The target is a DUF4168 domain-containing protein from Hymenobacter. The site is a mostly helical surface with a few adjoining loop residues, and the binder is an antibody Fv.

Target sequence: MKAKSYILLAVFALFSTTSVMAGGPGDSPLATRAKTMTQQIAAKTHLNEGQYLKVKQLNLQMLTAVETLKKQRNMDTEAVDKQMAEIQDHYEWDLAAILWPRQMVAYREAKASMTAVNLR

Starting binder, the first baseline: VH: EVQLVESGGGLVQPGGSLRLSCAASGYSISEYWINWVRQAPGKGLEWVGDIQPGNNKINYNQNFKDRFTISRDKSKNTAYLQMNSLRAEDTAVYYCARFNPGGGDGNPSYYWGQGTLVTVSS VL: DIQMTQSPSSLSASVGDRVTITCRASESVRSLIFDWLNWFQQKPGKAPKLLIYSASSLQSGVPSRFSGSGSGTDFTLTISSLQPEDFATYYCHQYYPTYRAFGQGTKVEIK

The two are predicted to dock like this:
């Protein structure tokens, strides 16, 4: 589970970084990554405008939580793994509150496909 | 119309077992969270457990995890609560409920069955 | 396990009264962007009815005299002007992040 938790979060981070350049005018690097992640999710799930704004807010908050966790110097690898898994659980729970059930199925299928590709 | 119908309640002796069924109609039971909630006579609501859509992850109230088992049969569109080692304090009305904690344009949906009474008595 | 404590356990009130019920969670019920706290109304012999979700959002079809407030661990349900159909038992309910729990209930009775 620990390795899978990091792989799942890393897949989201890597997916975002392939489209994100640091230093976009007027945007922080996290805000730019959140926009890119939101565009990728929207492409797979067909978000309406209200959903898009909420998913973007959620993505920014998730990336911020991950960055805060990475800056903590006093935690061992097992504690970091546990907190990453918690962030992932909170993210997917909140996402399920924003998406319709069929959109959530599409999200989970897209996530699983990207994970399988990345492990090869 | 979305409906949930509990069945399988009745009188059972302490130490006995009973399986409750929650038959769903109007939607696929595998697409939504299905919860079991109980209410002892004159007492409050107590969450028993749930089963997650998609991956079928099951979560239990810690008080029941060693005696109760939740499952779902997609082909019968039915969820189950298997209760073992029953005690007098397990006497309650048992509800199943479909939860959708949110969706698209915002409102969660909570559909409850009518409840089925389980009486544990010698 | 999260414990949900409601106060008071019961109260007596007259039609037209303002009623306030509190709920305290032993741990925060906030995920990344939502507070996962609901309020249910239950009448004898009936299944519960959702009133408030996400701490302060009014469920469709619920009268505007019901409102919810609070965040994190401390939450309040308010009925601004009690009506005859509001005499019931009210439960706060947490559903995520790691646990699902109901408060013990608050019975609102006719004075």
């Amino acid at each position: 589970m620990k390795a899978k938790s990091y792989i799942l979060l890393a897949v989201f981070a890597l997916f975002s970084t392939t489209s994100v350049m640091a230093g976009g005018p007027g945007d922080s690097p996290l805000a730019t990554r959140a926009k890119t992640m939101t565009q990728q999710i929207a492409a797979k799930t067909h978000l309406n405008e209200g959903q898009y704004l909420k998913v973007k807010q959620l993505n920014l908050q998730m990336l911020t939580a991950v960055e805060t966790l990475k800056k903590q110097r006093n935690m061992d690898t097992e504690a970091v793994d546990k907190q990453m898994a918690e962030i992932q659980d909170h993210y997917e729970w909140d996402l399920a509150a924003i998406l319709w059930p069929r959109q959530m199925v599409a999200y989970r299928e897209a996530k699983a496909s990207m994970t399988a590709v990345n492990l090869r | 119309e979305v409906q949930l119908v509990e069945s399988g309640g009745g009188l059972v002796q302490p130490g006995g077992s009973l399986r409750l069924s929650c038959a769903a109609s109007g939607y696929s039971i595998s697409e939504y969270w299905i919860n079991w909630v109980r209410q002892a006579p004159g007492k409050g609501l107590e969450w028993v457990g749930d089963i997650q859509p998609g991956n079928n992850k099951i979560n239990y109230n810690q008080n029941f995890k060693d005696r109760f088992t939740i499952s779902r049969d997609k082909s019968k569109n039915t969820a189950y609560l298997q209760m073992n080692s029953l005690r007098a304090e397990d006497t309650a009305v048992y509800y199943c409920a479909r939860f959708n904690p949110g969706g698209g344009d915002g409102n969660p949906s909570y559909y409850w069955g009518q409840g089925t009474l389980v009486t544990v008595s010698s | 396990d999260i414990q949900m404590t409601q106060s008071p356990s019961s109260l007596s009130a007259s039609v037209g009264d303002r009623v306030t019920i509190t709920c305290r969670a032993s741990e925060s019920v906030r995920s990344l962007i939502f507070d996962w706290l609901n309020w249910f109304q239950q009448k004898p012999g009936k299944a519960p009815k959702l009133l408030i979700y996400s701490a302060s959002s009014l469920q469709s079809g619920v009268p505007s005299r019901f409102s919810g407030s609070g965040s994190g661990t401390d939450f309040t349900l308010t009925i601004s002007s009690l009506q005859p159909e509001d005499f019931a038992t009210y439960y706060c309910h947490q559903y995520y992040p790691t646990y699902r729990a109901f408060g013990q209930g608050t019975k609102v009775e006719i004075k």

Residues are numbered sequentially along each chain. Binder residues are marked heavy-chain or light-chain, and the partners they contact belong to the target. All structures and outcomes here are computational predictions, not measurements.

## Three heavy-chain positions and a tryptophan

Light-chain Trp36 packs against Trp93 and Ala97 and hydrogen-bonds to Asp94. Heavy-chain Pro53 grazes Arg108, while Gly102 and Gly104 skim the region around Leu99. Do heavy-chain P53Y, G102I and G104Y with light-chain W36V hurt binding?

Yes, predicted binding suffers. Heavy-chain Tyr53 reaches Met104 and Arg108, and Ile102 makes a backbone hydrogen bond with Ala97, but light-chain Val36 keeps only Trp93. Valine's short reach and inability to bond Asp94 may outweigh those gains.

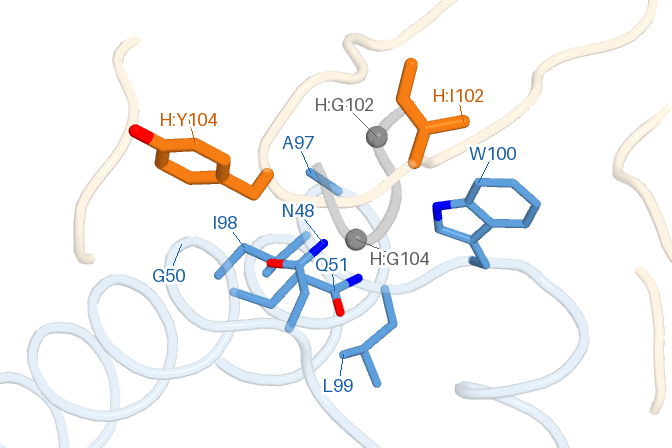
Heavy-chain G104Y and G102I near Asn48, Gln51 and Ala97, with the old binder overlaid on the new pose: old side chains gray, new ones orange, target residues blue. Throughout, dashed lines are the polar contacts of just the one model drawn; some don't hold up in repeat predictions, and the text doesn't count them.

## An aspartate, a leucine and a serine

Light-chain Ile33 lies against Gln57, Leu58, Gln61 and Asp94, and Pro97 brushes His90. Heavy-chain Gly104 skims Ile98 through Trp100. Do heavy-chain G104D and light-chain I33L and P97S make the association less stable?

Yes, much less stable in the prediction. No reliable pose emerges, so contacts cannot identify the responsible substitution.

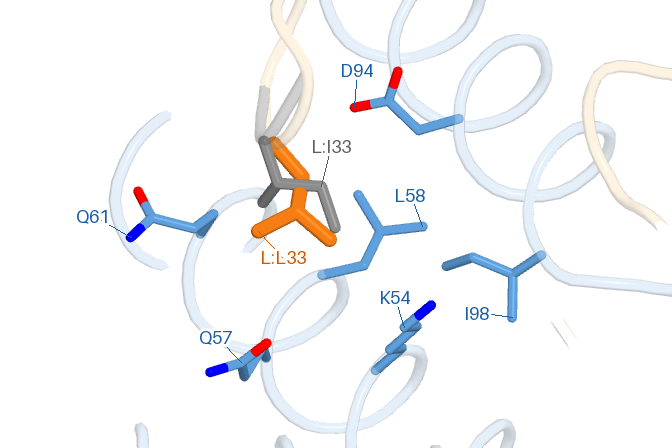
Light-chain I33L beside Gln57, Leu58, Gln61 and Asp94.

## Two lysines and a tyrosine

Light-chain Ser31 touches His90 and hydrogen-bonds to Asp94, while Leu32 nestles among Leu58, Gln61, Met62, His90 and Tyr91. Heavy-chain Asp105 rests on Trp100. What follows from heavy-chain D105Y with light-chain S31K and L32K?

Decline, and the predicted drop is steep. The complex cannot be modelled confidently. Plausibly, lysine's charge is costly in the largely hydrophobic niche that leucine filled.

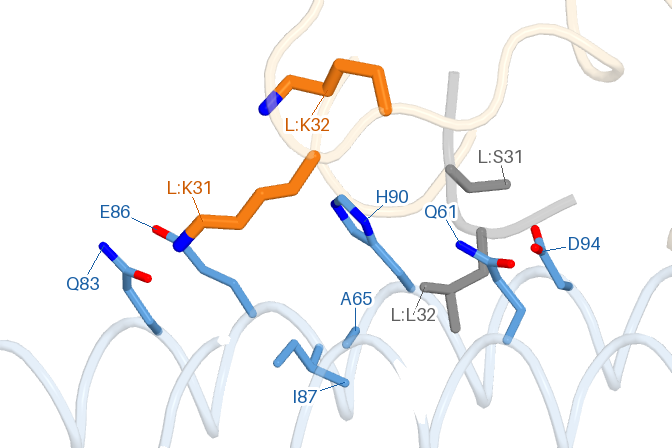
Light-chain L32K and S31K, overlaid on the earlier pose, near Gln61, His90 and Asp94.

## Two glycines and a phenylalanine

Light-chain Phe34 covers Asp94, Ala97 and Ile98, while heavy-chain Gly102 and Gly104 make only glancing contacts. How do heavy-chain G102D and G104S with light-chain F34G change binding?

They sharply erode predicted binding, leaving no trustworthy pose. Removing the ring probably uncovers a hydrophobic patch, and the new acid may suit that neighbourhood poorly.

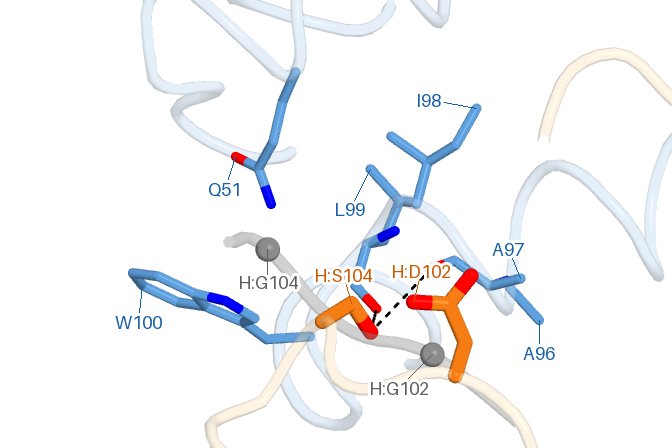
Heavy-chain G104S and G102D near Gln51, Ala97, Leu99 and Trp100.

## Two tyrosines and an alanine

Light-chain Ser31 and Trp36 both hydrogen-bond to Asp94, and heavy-chain Gly54 has no steady partner. What are heavy-chain G54Y and light-chain S31A and W36Y likely to do?

Likely enhance binding, and this variant becomes the baseline. Light-chain Tyr36 preserves tryptophan's contacts and adds hydrogen bonds to the backbone of Trp93 and Asp94. Ala31 gives up its hydrogen bond but stays against His90. Heavy-chain Tyr54 reaches Val105. Either tyrosine could explain the gain.

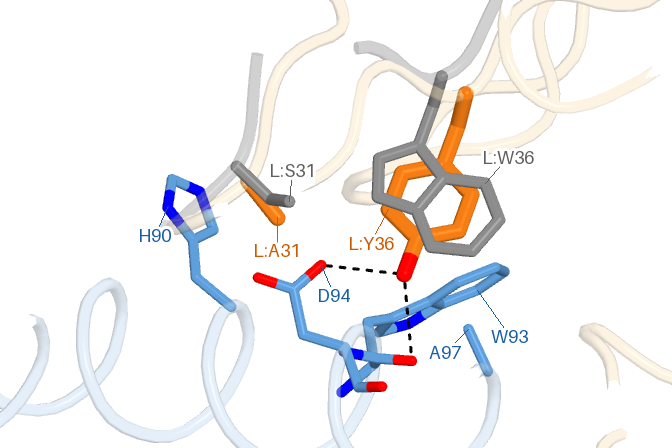
Light-chain W36Y and S31A beside His90, Trp93, Asp94 and Ala97.

## Three nonpolar replacements

Light-chain Tyr36 bonds to Trp93 and Asp94, Leu32 fills its niche, and heavy-chain Phe99 makes no lasting target contact. Do heavy-chain F99L and light-chain L32I and Y36F hurt?

Yes, the model expects weaker binding. Light-chain Ile32 retains leucine's partners, and Phe36 still packs but loses tyrosine's hydrogen bonds. The missing hydroxyl is the likeliest cause.

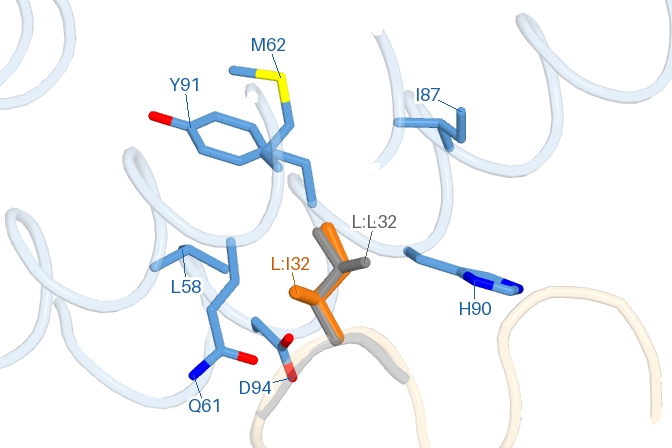
Light-chain L32I among Leu58, Gln61, Met62, His90 and Tyr91.

## Three consecutive light-chain positions

Light-chain Ala31 touches His90, and Leu32 and Ile33 share Leu58. Heavy-chain Tyr54 meets Val105. Do heavy-chain Y54V and light-chain A31G, L32R and I33T destabilize the association?

Yes, computed stability falls. Heavy-chain Val54 contacts Val105 and Arg108, but light-chain Gly31 leaves His90, Arg32 loses Met62, His90 and Tyr91, and Thr33 disengages. This loop seems to need its nonpolar packing.

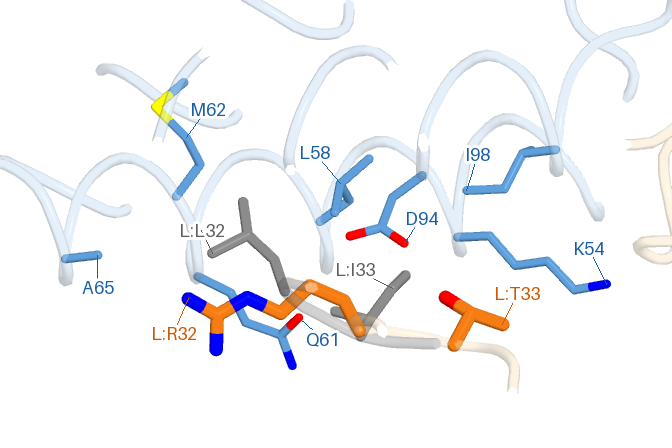
Light-chain L32R and I33T near Leu58, Gln61, Met62 and Asp94.

## Two rings in the third heavy-chain loop

Heavy-chain Pro101 packs on Ala97, Gly102 grazes it, and Glu31 has no steady partner. Light-chain Ile33 lies along Gln57, Leu58 and Gln61. What verdict describes the effect of heavy-chain E31D, P101F and G102F with light-chain I33L?

Improvement, as predicted, giving a new baseline. Both phenylalanines pack against Ala97, whose small side chain may leave room for rings. Heavy-chain Asp31 forms a salt bridge with Arg102, which Tyr54 now also engages. Light-chain Leu33 keeps most of isoleucine's contacts, suggesting it was not the problem in its earlier variant. No single substitution can claim the credit.

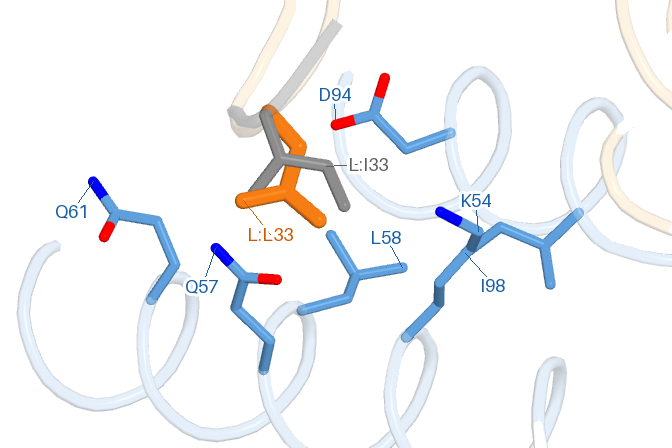
Light-chain I33L alongside Gln57, Leu58, Gln61 and Asp94.

## A glutamate and two light-chain neighbours

Heavy-chain Phe102 covers Ala97. Light-chain Pro97 now rests on Trp93, which Thr98 barely reaches. What do heavy-chain F102E and light-chain P97I and T98S do to binding?

They severely erode it in the model. Light-chain Ile97 keeps Trp93 and adds Asp89, but heavy-chain Glu102 only skims Ala97, and the Arg102 salt bridge disappears. A carboxylate probably substitutes poorly for a ring on this nonpolar patch.

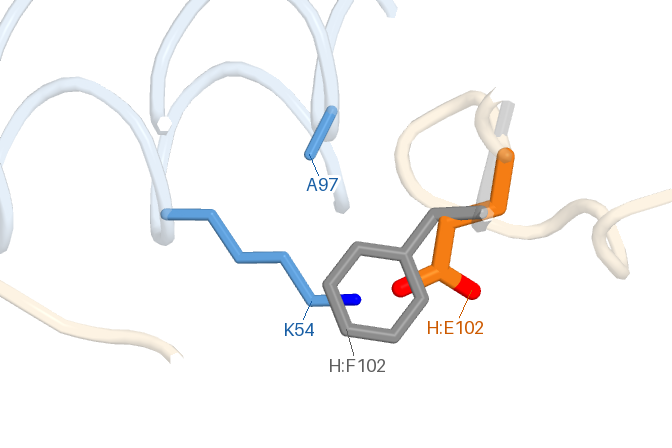
Heavy-chain F102E with Lys54 and Ala97.

## Beside His90 and Trp93

Light-chain Ala31 and Pro97 lean on His90 and Trp93, respectively, while heavy-chain Asn55 has no regular partner. What should we expect from heavy-chain N55D with light-chain A31G and P97S?

Likely much diminished binding. Heavy-chain Asp55 remains unengaged, and both new light-chain residues barely reach the target. Lost packing and more flexible loops may both contribute.

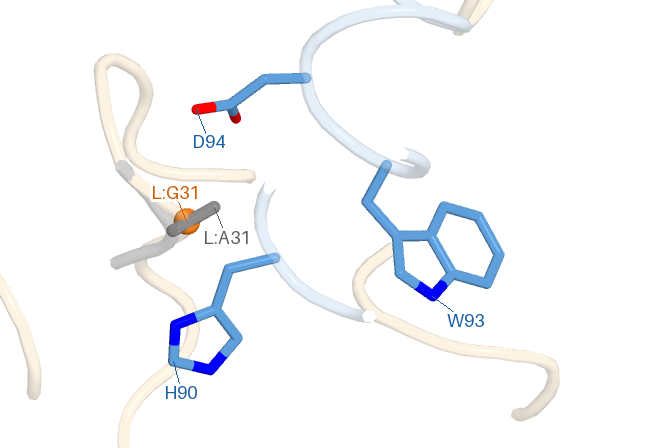
Light-chain A31G near His90, Trp93 and Asp94.

## Three aromatics and an aspartate

Heavy-chain Phe102 and Gly103 lie by Ala97. Light-chain Leu32 occupies its niche, and Tyr96 touches Trp93 and Ala96. Do heavy-chain F102D and G103F with light-chain L32W and Y96F hurt?

Yes, predicted binding drops greatly, with no dependable pose. Tryptophan may overfill the niche, and an acid again sits at heavy-chain 102, but these causes cannot be separated.

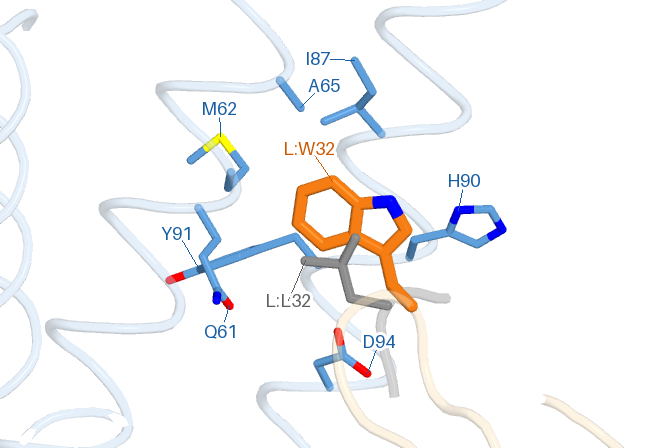
Light-chain L32W among Gln61, Met62, His90 and Tyr91.

## Revisiting heavy-chain 54

Heavy-chain Tyr54 spans Pro101, Arg102 and Val105, and Asp105 meets Trp100. Light-chain Pro97 touches Trp93. Do heavy-chain Y54G and D105N with light-chain P97I loosen the association?

Yes, the modelled association is far less stable. Light-chain Ile97 retains Trp93, but heavy-chain Gly54 loses all three partners and Asn105 hardly reaches Trp100. Losing the tyrosine's broad coverage probably matters.

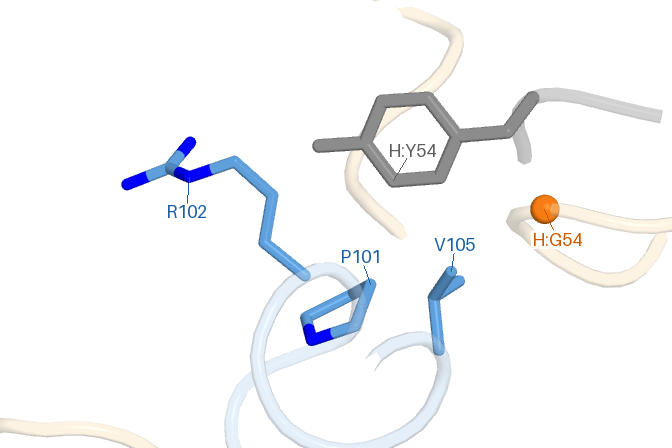
Heavy-chain Y54G near Pro101, Arg102 and Val105.

## At the margins

Light-chain Thr98 brushes Trp93, while Tyr99 and heavy-chain Ser28 have no steady target contacts. What comes of heavy-chain S28T with light-chain T98S and Y99P?

Improvement in predicted binding, so this becomes the baseline. None of the new residues holds onto the target, and heavy-chain Tyr54 loses its hydrogen bond to Arg102. The contacts do not explain the gain, though proline might steady its loop.

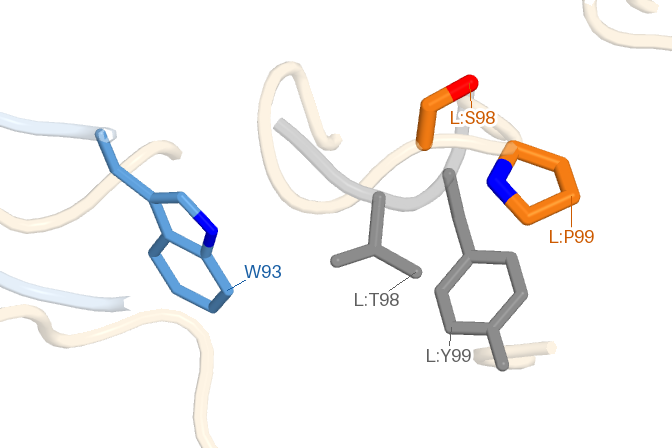
Light-chain T98S and Y99P near Trp93.

## Three polar residues and a glycine

Heavy-chain Tyr32 packs against Pro101. Light-chain Leu33 lies on Leu58, Tyr36 bonds to Asp94, and Pro97 meets Trp93. How do heavy-chain Y32Q and light-chain L33S, Y36E and P97G alter binding?

They erode predicted binding drastically, and no credible pose remains. Several packing groups vanish together, and the glutamate may repel Asp94.

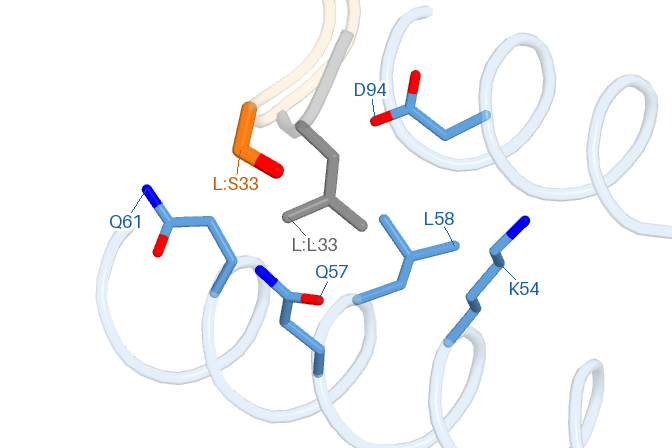
Light-chain L33S, overlaid on the earlier pose, near Gln57, Leu58 and Gln61.

## What the predictions favor

The best design carries heavy-chain S28T, E31D, G54Y, P101F and G102F with light-chain S31A, I33L, W36Y, T98S and Y99P. Its interface is confidently modelled, and its predicted binding is far better than the start's.

Final binder: VH: EVQLVESGGGLVQPGGSLRLSCAASGYTISDYWINWVRQAPGKGLEWVGDIQPYNNKINYNQNFKDRFTISRDKSKNTAYLQMNSLRAEDTAVYYCARFNFFGGDGNPSYYWGQGTLVTVSS VL: DIQMTQSPSSLSASVGDRVTITCRASESVRALLFDYLNWFQQKPGKAPKLLIYSASSLQSGVPSRFSGSGSGTDFTLTISSLQPEDFATYYCHQYYPSPRAFGQGTKVEIK

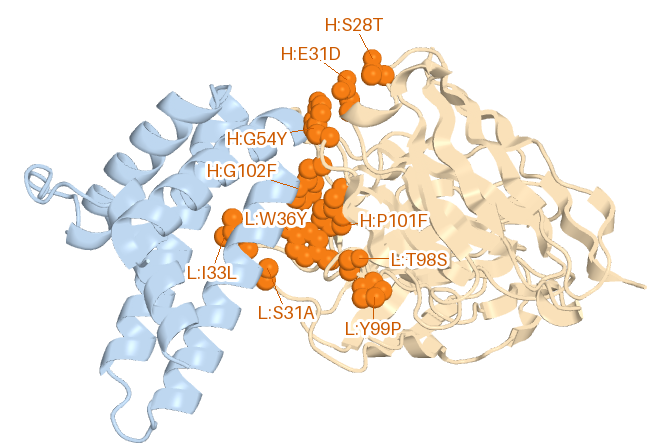
The whole final complex, with the target pale blue, the binder pale orange and side chains that differ from the start as orange spheres.

Substitutions came in groups, so individual preferences remain inferences. The predictions favor a hydrophobic first light-chain loop, with alanine at 31 against His90, leucines at 32 and 33 around Leu58, and phenylalanine at 34 over Ile98. Asp94 takes hydrogen bonds from this loop's backbone and from light-chain Tyr36, whose ring meets Trp93 and Ala97. Light-chain Tyr96 and Pro97 also cover Trp93.

On the heavy chain, they favor tyrosine at 54 across Pro101, Arg102 and Val105, a ring at 102 against Ala97, and glycines at 103 and 104, whose backbones bond to Ala97 and Asn48. They disfavor acids at heavy-chain 102, charge or extra bulk at light-chain 32, small polar residues at light-chain 33, and side chains at light-chain 36 that cannot both pack and donate a hydrogen bond.